# Editing a minibinder against CSON005956

The starting design is a 78-residue minibinder that lays its first two helices across strands and loops of CSON005956, a protein from Diptera.

Starting binder: DDEIFELIESWLMSGSPKYFKLALKMIKKFIKDNGVSIDEFAKTLLKFVEKQGDPEAVEEMKKILKKVKKILEAEENQ

Target, possibly one domain of the protein: MTLARNVTALSGKSAYLSCRVINLGNKTVSFVRHRDLHILTVGTYTYTSDQRFTATYHRDINEWTLQIKWAQKRDAGAYECQISTQPVKSFSIDLNIVGKLHIKQKKISSSNFYLVEY

A model of the two together, with the target as the first chain:
Amino acid sequence: MTLARNVTALSGKSAYLSCRVINLGNKTVSFVRHRDLHILTVGTYTYTSDQRFTATYHRDINEWTLQIKWAQKRDAGAYECQISTQPVKSFSIDLNIVGKLHIKQKKISSSNFYLVEY
Amino acid sequence: DDEIFELIESWLMSGSPKYFKLALKMIKKFIKDNGVSIDEFAKTLLKFVEKQGDPEAVEEMKKILKKVKKILEAEENQ
């Protein structure tokens, strides 16, 4: 059974999807987009033609991170990091993209508060 | 390279239809990008598996690759 994570990113900013991978030795980590079963990265190599996707290994914390530059609403959905064990181990990550922030100011004397609308 | 072969092996040996489909996608791209035949690819992958020293894995991979070849040849004839 794979634990699902939720990650939220602002539209137009980078999204960071992380996968903690312990006891790997020589196994390969890949990132796949579930929507179309599109292979994004193999190790640190960007396998997809969409160069917004970059994978990085953070050795100190045994963490693989997928960066999606300029994330857009169309990038929202399920992603999976996979480890090339036998059998395959995988972890699902749900990416949510939130849109423009609307700031509403309520003027009460010197006070302000804001509502964020997605 | 070895990372691609490692992934393809892991996916084909999983017994999962999802991972089988992913492996087919990667094999097709590898064949196209390197200008090799499915037979040349299969020979190379089998050598990769043989280096691991598990004769049962080699025999199972041979069976799987026969299925892969049939599927890819059927797609070309459409």
């Amino acid at each position: 059974m794979t634990l699902a994570r939720n990650v939220t990113a602002l539209s137009g900013k980078s999204a960071y999807l992380s996968c903690r991978v312990i006891n790997l030795g020589n196994k390969t980590v890949s990132f796949v987009r579930h929507r179309d079963l599109h292979i994004l990265t193999v190790g640190t190599y960007t396998y997809t033609s969409d160069q917004r996707f970059t994978a990085t290994y953070h050795r100190d914390i045994n963490e693989w991170t997928l960066q999606i530059k300029w994330a857009q609403k169309r990038d929202a959905g399920a992603y999976e990091c996979q480890i090339s064990t036998q059998p395959v181990k995988s972890f699902s990550i749900d990416l949510n993209i939130v849109g423009k922030l609307h700031i509403k100011q309520k003027k009460i004397s010197s006070s302000n508060f804001y509502l964020v609308e997605y | 390279d070895d990372e691609i072969f490692e992934l393809i092996e892991s996916w084909l040996m999983s017994g999962s239809p999802k991972y089988f489909k992913l492996a087919l996608k990667m094999i097709k791209k590898f064949i196209k990008d390197n200008g090799v035949s499915i037979d040349e690819f299969a020979k190379t992958l089998l050598k990769f598996v043989e280096k691991q020293g598990d004769p049962e894995a080699v025999e199972e991979m041979k069976k799987i690759l026969k299925k892969v070849k049939k599927i890819l040849e059927a797609e070309e004839n459409q």

On binder helix 1, Leu7 and Trp11 rest against the target's Val42 and Ile39 respectively, while Glu6 and Ser10 hydrogen-bond to target loops. On helix 2, Leu22 covers the target's Val32, Leu37 and Ile39, and Lys18 pairs with target Glu80.

All structures and binding outcomes here are computed predictions, not measurements. Each step edits the incumbent, the best binder so far, and is compared with it.

## 1. p.Leu7Asp, p.Tyr19Glu and p.Lys25Tyr

Are these edits predicted to improve binding, or are they a liability? They are a large liability, and the incumbent stays.

The variant cannot be placed reliably. Aspartate may be costly where Leu7 meets target Val42, and glutamate may repel target Glu80, a hydrogen-bond partner of Tyr19. Lys25's bonds to the target backbone are also at stake, so no single edit takes the blame.

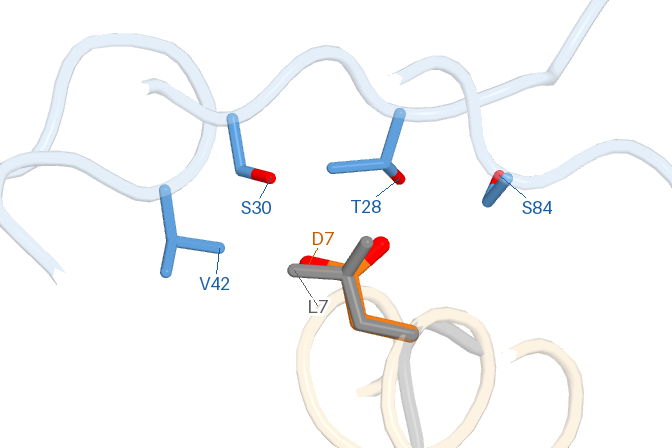
The p.Leu7Asp edit is overlaid on the earlier pose, with the old side chain gray, the new one orange, and target Thr28, Ser30, Val42 and Ser84 blue. These views use one predicted model apiece and draw its polar contacts as dashes; the text counts only contacts that most of the models share.

## 2. p.Ile4His

Would I expect to regret ordering p.Ile4His? No, predicted binding improves greatly, and this becomes the incumbent.

Ile4 on helix 1 has no steady partner, whereas histidine lies against target Val42 and Tyr47. Its flat ring probably suits this partly aromatic patch, outweighing the loss of binder Glu6's packing against target Ser84.

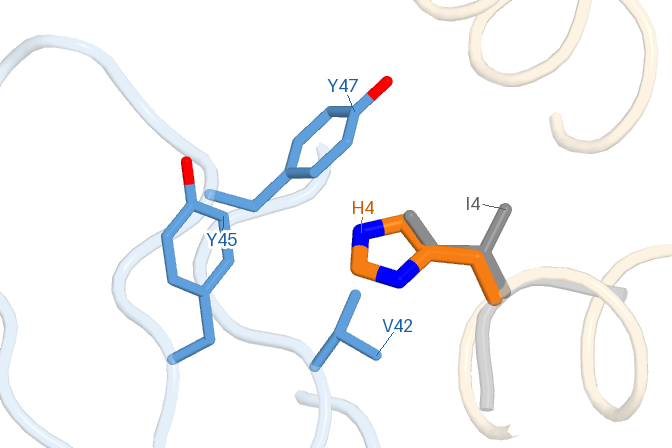
The p.Ile4His edit appears with target Val42, Tyr45 and Tyr47.

## 3. p.Lys18Glu

Does p.Lys18Glu strengthen predicted binding? No, it becomes much weaker, and the edit is dropped.

Lys18 leans on target Leu37 and forms a salt bridge with target Glu80. Glutamate gains a hydrogen bond to target His34 but puts negative charge beside Glu80, which also loses its bond to binder Tyr19. Repulsion replacing attraction is the likely cause.

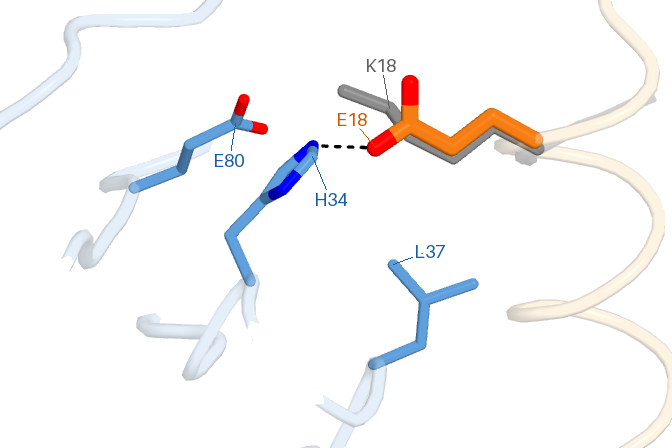
The p.Lys18Glu edit appears with target His34, Leu37 and Glu80.

## 4. p.Lys18His, p.Leu22Lys and p.Met26Tyr

What do these edits do to modelled binding? They weaken it sharply and are discarded.

No dependable pose emerges. The helix 2 edits remove the lysine that pairs with target Glu80, bring charge to target Val32 and Leu37, and add bulk beside target Ile39 and Tyr47. Any of these could contribute.

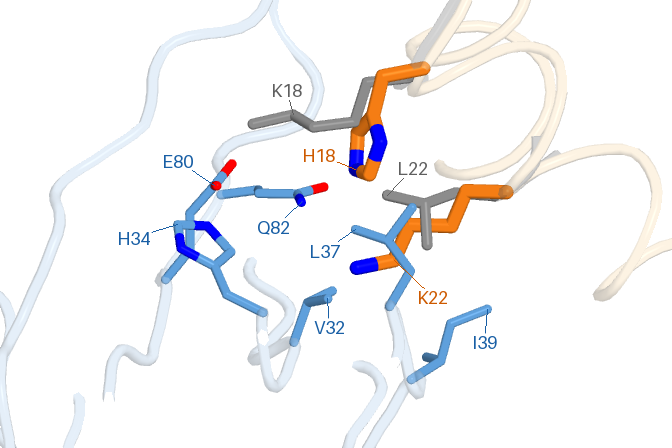
The p.Lys18His and p.Leu22Lys edits are overlaid on the earlier pose near target Val32, Leu37, Ile39 and Glu80.

## 5. p.Glu6Asp

Is the p.Glu6Asp variant predicted to bind worse than the incumbent? No, it is better, and it takes over, carrying His4 along.

Aspartate keeps glutamate's hydrogen bonds to target Thr28 and Ser84 and adds packing against Thr28. The shorter side chain may hold helix 1 more snugly against that loop.

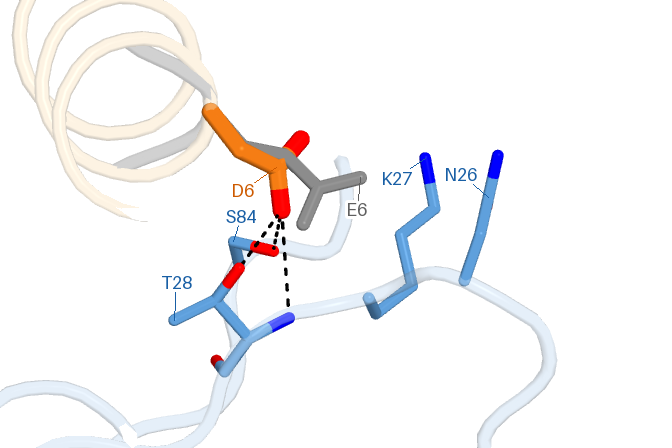
The p.Glu6Asp edit appears with target Asn26, Lys27, Thr28 and Ser84.

## 6. p.Ser10Asn

Were the binder to carry p.Ser10Asn, how would it fare? It is predicted to do far worse than the incumbent, so serine stays.

Ser10 sits against target Ser84 and hydrogen-bonds to the backbone of target Thr85. With asparagine, the binder has no convincing placement, suggesting too little room for a larger side chain.

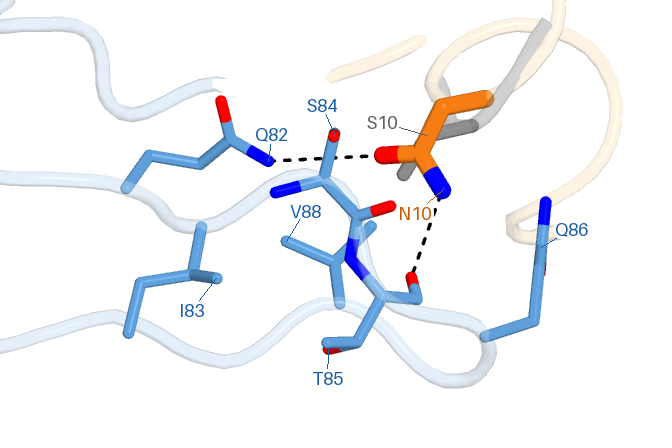
The p.Ser10Asn edit appears with target Ser84, Thr85 and Gln86.

## 7. p.Met13Leu

Is p.Met13Leu predicted to improve binding, or is it a liability? Neither; it is about neutral, and the incumbent stays.

Both side chains merely graze target Gln86, so this helix 1 position probably contributes little with either.

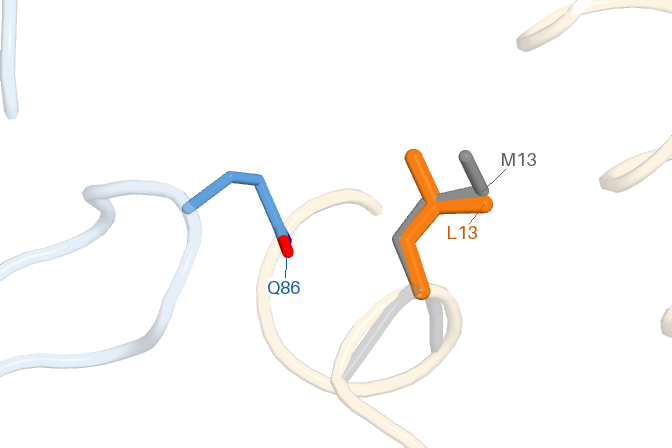
The p.Met13Leu edit appears with target Gln86.

## 8. p.Glu3Ala, p.Met13Leu and p.Ile38Val

Would I expect to regret ordering these edits? Not really; predicted binding is about unchanged, though they are not kept.

Ala3 trades glutamate's packing against target Thr28 for glancing contact with Thr28 and Val42, while Leu13 now settles against target Gln86. Position 38, on binder helix 3, has no steady target contact either way. The effects may be small or may cancel.

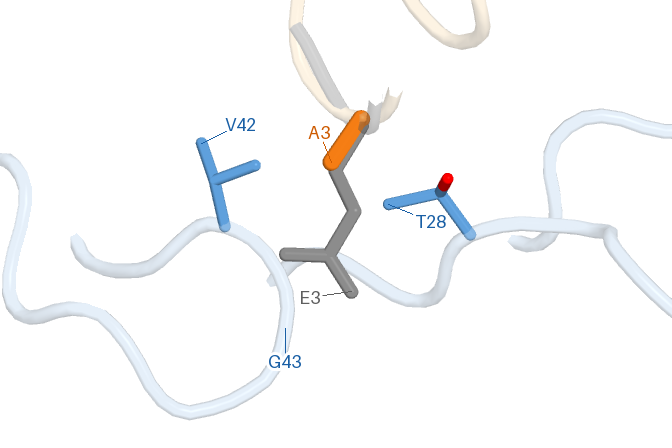
The p.Glu3Ala edit appears with target Thr28, Val42 and Gly43.

## 9. p.Leu7Ser

Does p.Leu7Ser strengthen predicted binding? No, it becomes far weaker, and leucine stays.

Leu7 nestles among target Thr28, Ser30 and Val42, and the serine variant yields no trustworthy pose. A small polar side chain probably leaves this patch unfilled.

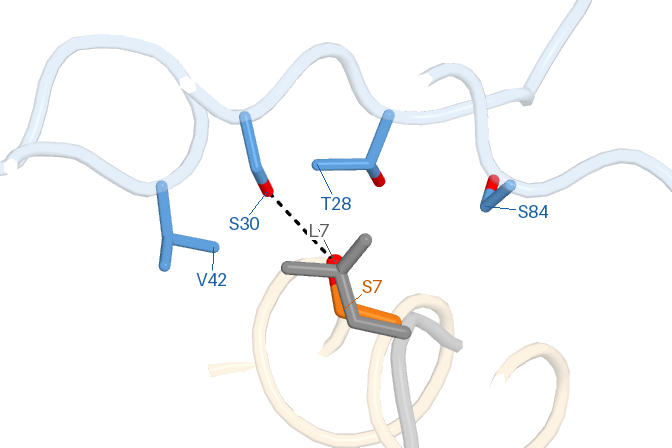
The p.Leu7Ser edit appears with target Thr28, Ser30, Val42 and Ser84.

## 10. p.Asp6Val, p.Trp11Thr and p.Tyr19Ile

What do these edits do to computed binding? They weaken it greatly and are dropped.

The original residues hydrogen-bond to the target: Asp6 to Thr28 and Ser84, Trp11 to Gln82, and Tyr19 to Glu80. The new pose is too uncertain to read. Losing polar groups and aromatic bulk could matter, as could putting beta-branched residues in helices.

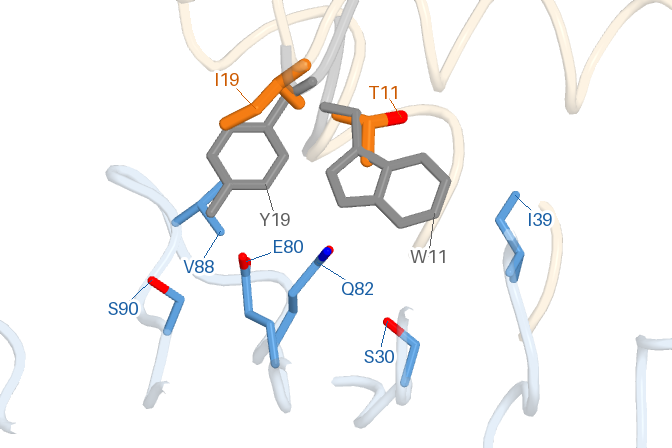
The p.Tyr19Ile and p.Trp11Thr edits are overlaid on the earlier pose near target Ile39, Glu80, Gln82 and Val88.

## 11. p.Glu3Ser, p.Leu7Ile and p.Lys25Glu

Is this variant predicted to bind worse than the incumbent? Yes, far worse, and it is set aside.

Ser3 only brushes target Thr28 and Val42, and Ile7 meets target Ser84 instead of leucine's patch. Glu25 gives up bonds to the target backbone at Asp36 and Leu37 for a backbone hydrogen bond with target Tyr47. Binder Asp6 also loses its packing against Thr28, suggesting that the edits together shift the binder.

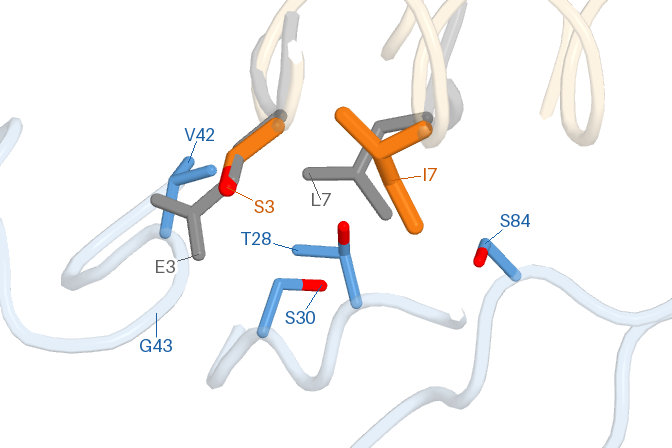
The p.Leu7Ile and p.Glu3Ser edits appear with target Thr28, Ser30, Val42 and Ser84.

## 12. p.His4Val, p.Ser10Leu and p.Lys21Ile

Were the binder to carry these edits, how would it fare? Far worse binding is predicted, and the incumbent stays.

The new contacts cannot be assigned. Val4 lacks the ring that meets target Val42 and Tyr47, Leu10 may crowd target Ser84, and Ile21 replaces a lysine resting on target Leu37. This step cannot separate their effects.

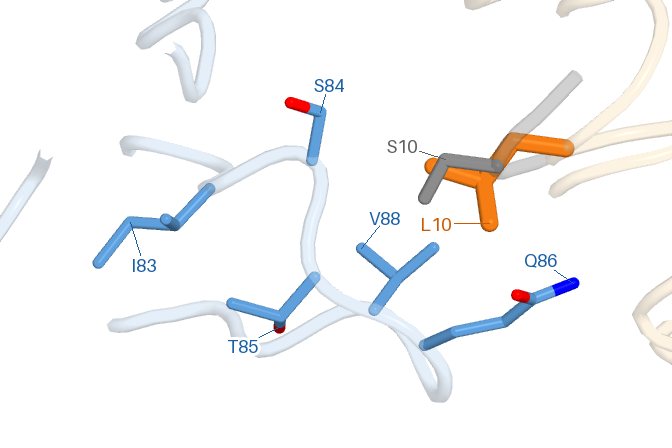
The p.Ser10Leu edit appears with target Ser84, Thr85 and Gln86.

## 13. p.Leu22Tyr

Is p.Leu22Tyr predicted to improve binding, or is it a liability? It is a large liability, so leucine stays.

Tyrosine touches the same target residues, Val32, Leu37 and Ile39, while binder Tyr19 loses its hydrogen bond to target Glu80. The larger ring may fit awkwardly, but the contacts do not clearly explain so large a drop.

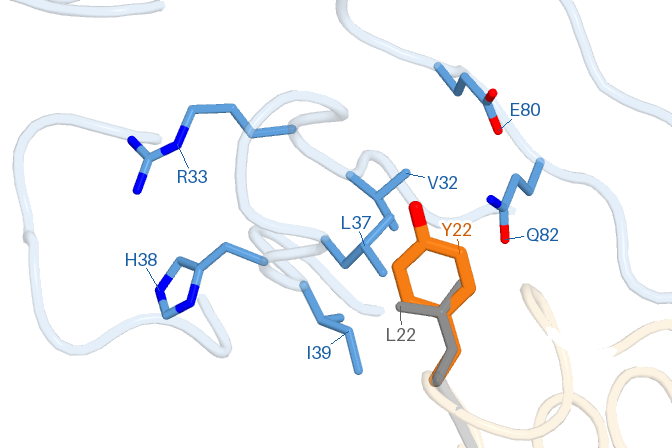
The p.Leu22Tyr edit appears with target Val32, Leu37, Ile39 and Glu80.

## 14. p.Lys25Glu

Would I expect to regret ordering p.Lys25Glu? Probably; predicted binding gets worse, and the edit is dropped.

Lys25 hydrogen-bonds to the target backbone at Asp36 and Leu37, whereas glutamate only skims target Tyr47. A carboxylate cannot donate hydrogen bonds to backbone carbonyls, which likely explains the loss.

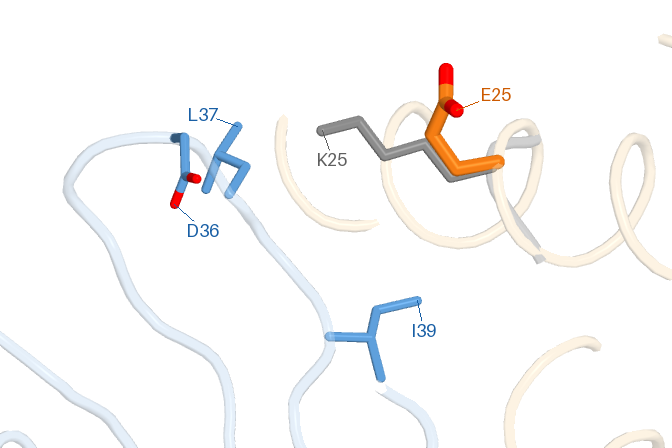
The p.Lys25Glu edit appears with target Asp36, Leu37 and Ile39.

## 15. p.Leu7Asn, p.Tyr19Ser and p.Lys25Asn

Do these edits strengthen predicted binding? No, it becomes much weaker, and none is kept.

Asn7 swaps leucine's packing for a hydrogen bond to target Ser30. Ser19 loses contact with target Glu80, Gln82 and Val88, and Asn25 holds the target backbone only at Leu37. Binder Glu9 and Met26 gain bonds to target Gln86 and Tyr47, but binder His4 leaves target Val42 and Asp6 loses its bonds to target Thr28. The new bonds apparently cannot offset the losses.

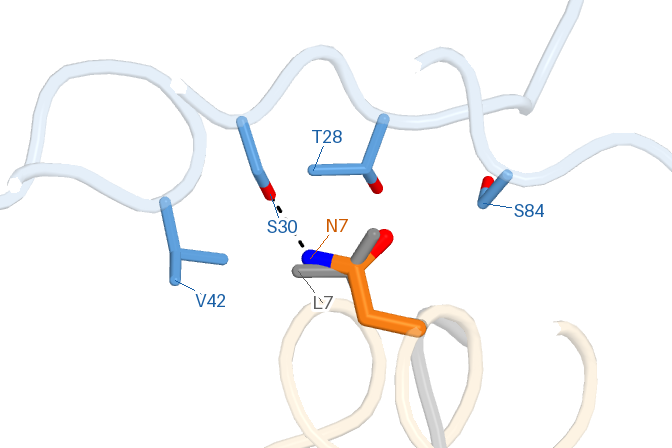
The p.Leu7Asn edit appears with target Thr28, Ser30, Val42 and Ser84.

## 16. p.Glu3Thr, p.Met13Gln and p.Met26Gln

What do these edits do to modelled binding? They weaken it severely, and the incumbent stays.

No reliable placement results. Positions 3 and 13, near target Thr28 and Gln86, tolerate other edits in step 8. Suspicion therefore falls on polar glutamine replacing Met26 against target Ile39 and Tyr47, though that edit is not isolated.

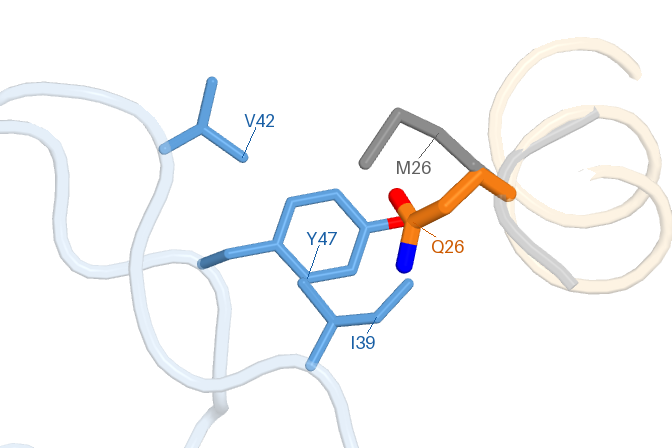
The p.Met26Gln edit is overlaid on the earlier pose near target Ile39, Val42 and Tyr47.

## 17. p.His4Val

Is the p.His4Val variant predicted to bind worse than the incumbent? Yes, far worse, so histidine stays.

His4 presses against target Val42 and Tyr47, while valine scarcely reaches Val42. Like the original isoleucine, it seems to lack the shape needed to span both.

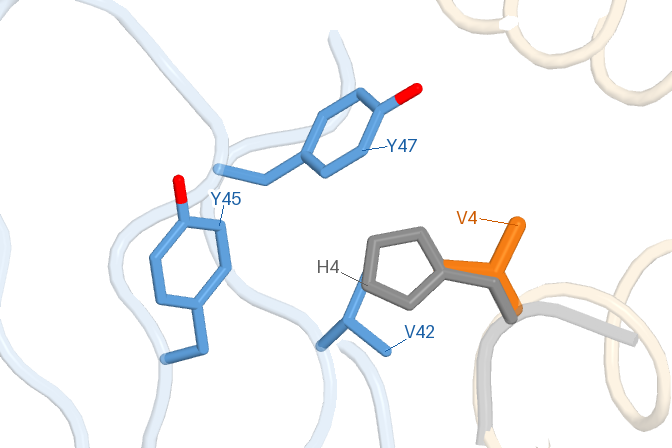
The p.His4Val edit appears with target Val42, Tyr45 and Tyr47.

## 18. p.Asp1Ser, p.Ser10Ala and p.Trp11Tyr

Were the binder to carry these edits, how would it fare? It is predicted to bind better, and it becomes the incumbent.

Position 1, at the binder's tip, has no steady target contact either way. Ala10 stays against target Ser84 without serine's bond to Thr85. Tyr11 gives up tryptophan's packing against target Ile39 and Gln82, keeps a hydrogen bond to Gln82 and adds one to target Ser30.

Binder Asp6 and Leu7 stop packing against target Thr28, and Tyr19 loses its bond to target Glu80. The new Ser30 bond or alanine's preference for helices may outweigh these losses, but no edit can be credited alone.

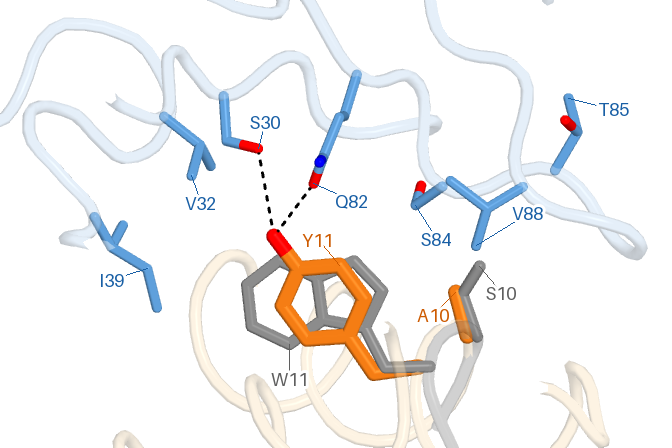
The p.Trp11Tyr and p.Ser10Ala edits appear with target Ser30, Ile39, Gln82, Ser84 and Thr85.

## The resulting design

The best design is that of step 18, which carries p.Asp1Ser, p.Ile4His, p.Glu6Asp, p.Ser10Ala and p.Trp11Tyr. It is predicted to bind far better than the start, with a confidently modelled interface.

Final binder: SDEHFDLIEAYLMSGSPKYFKLALKMIKKFIKDNGVSIDEFAKTLLKFVEKQGDPEAVEEMKKILKKVKKILEAEENQ

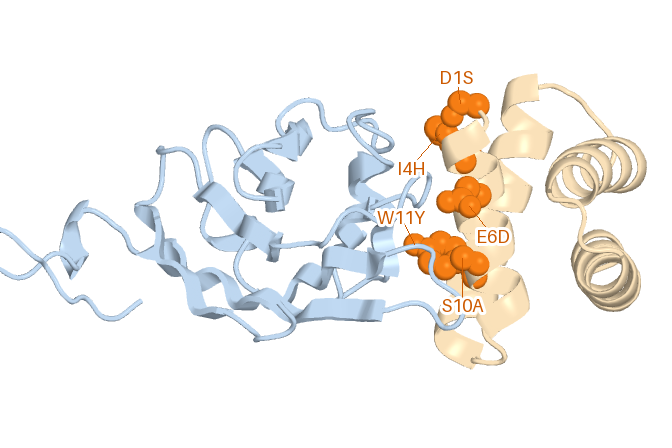
The final complex shows the target in pale blue and the binder in pale orange, with side chains that differ from the start as orange spheres.

## What this target wants from a binder

On binder helix 1, the predictions favor histidine at 4 against target Val42, Tyr45 and Tyr47, a short acid at 6 for target Thr28 and Ser84, and leucine at 7 over target Ser30 and Val42. They favor a small residue at 10, and the best combination pairs alanine there with tyrosine at 11, bonding to target Ser30 and Gln82.

On helix 2, they favor lysine at 18 opposite target Glu80, leucine at 22 against target Leu37 and Ile39, and lysine at 25 for the target backbone. Keeping Tyr19 and Met26 also looks prudent, though that evidence comes only from combined edits. Binder positions 3 and 13 allow some variation.

The predictions argue against beta-branched side chains at 4, polar ones at 7, extra bulk at 10 or 22, and negative charge at 18 or 25.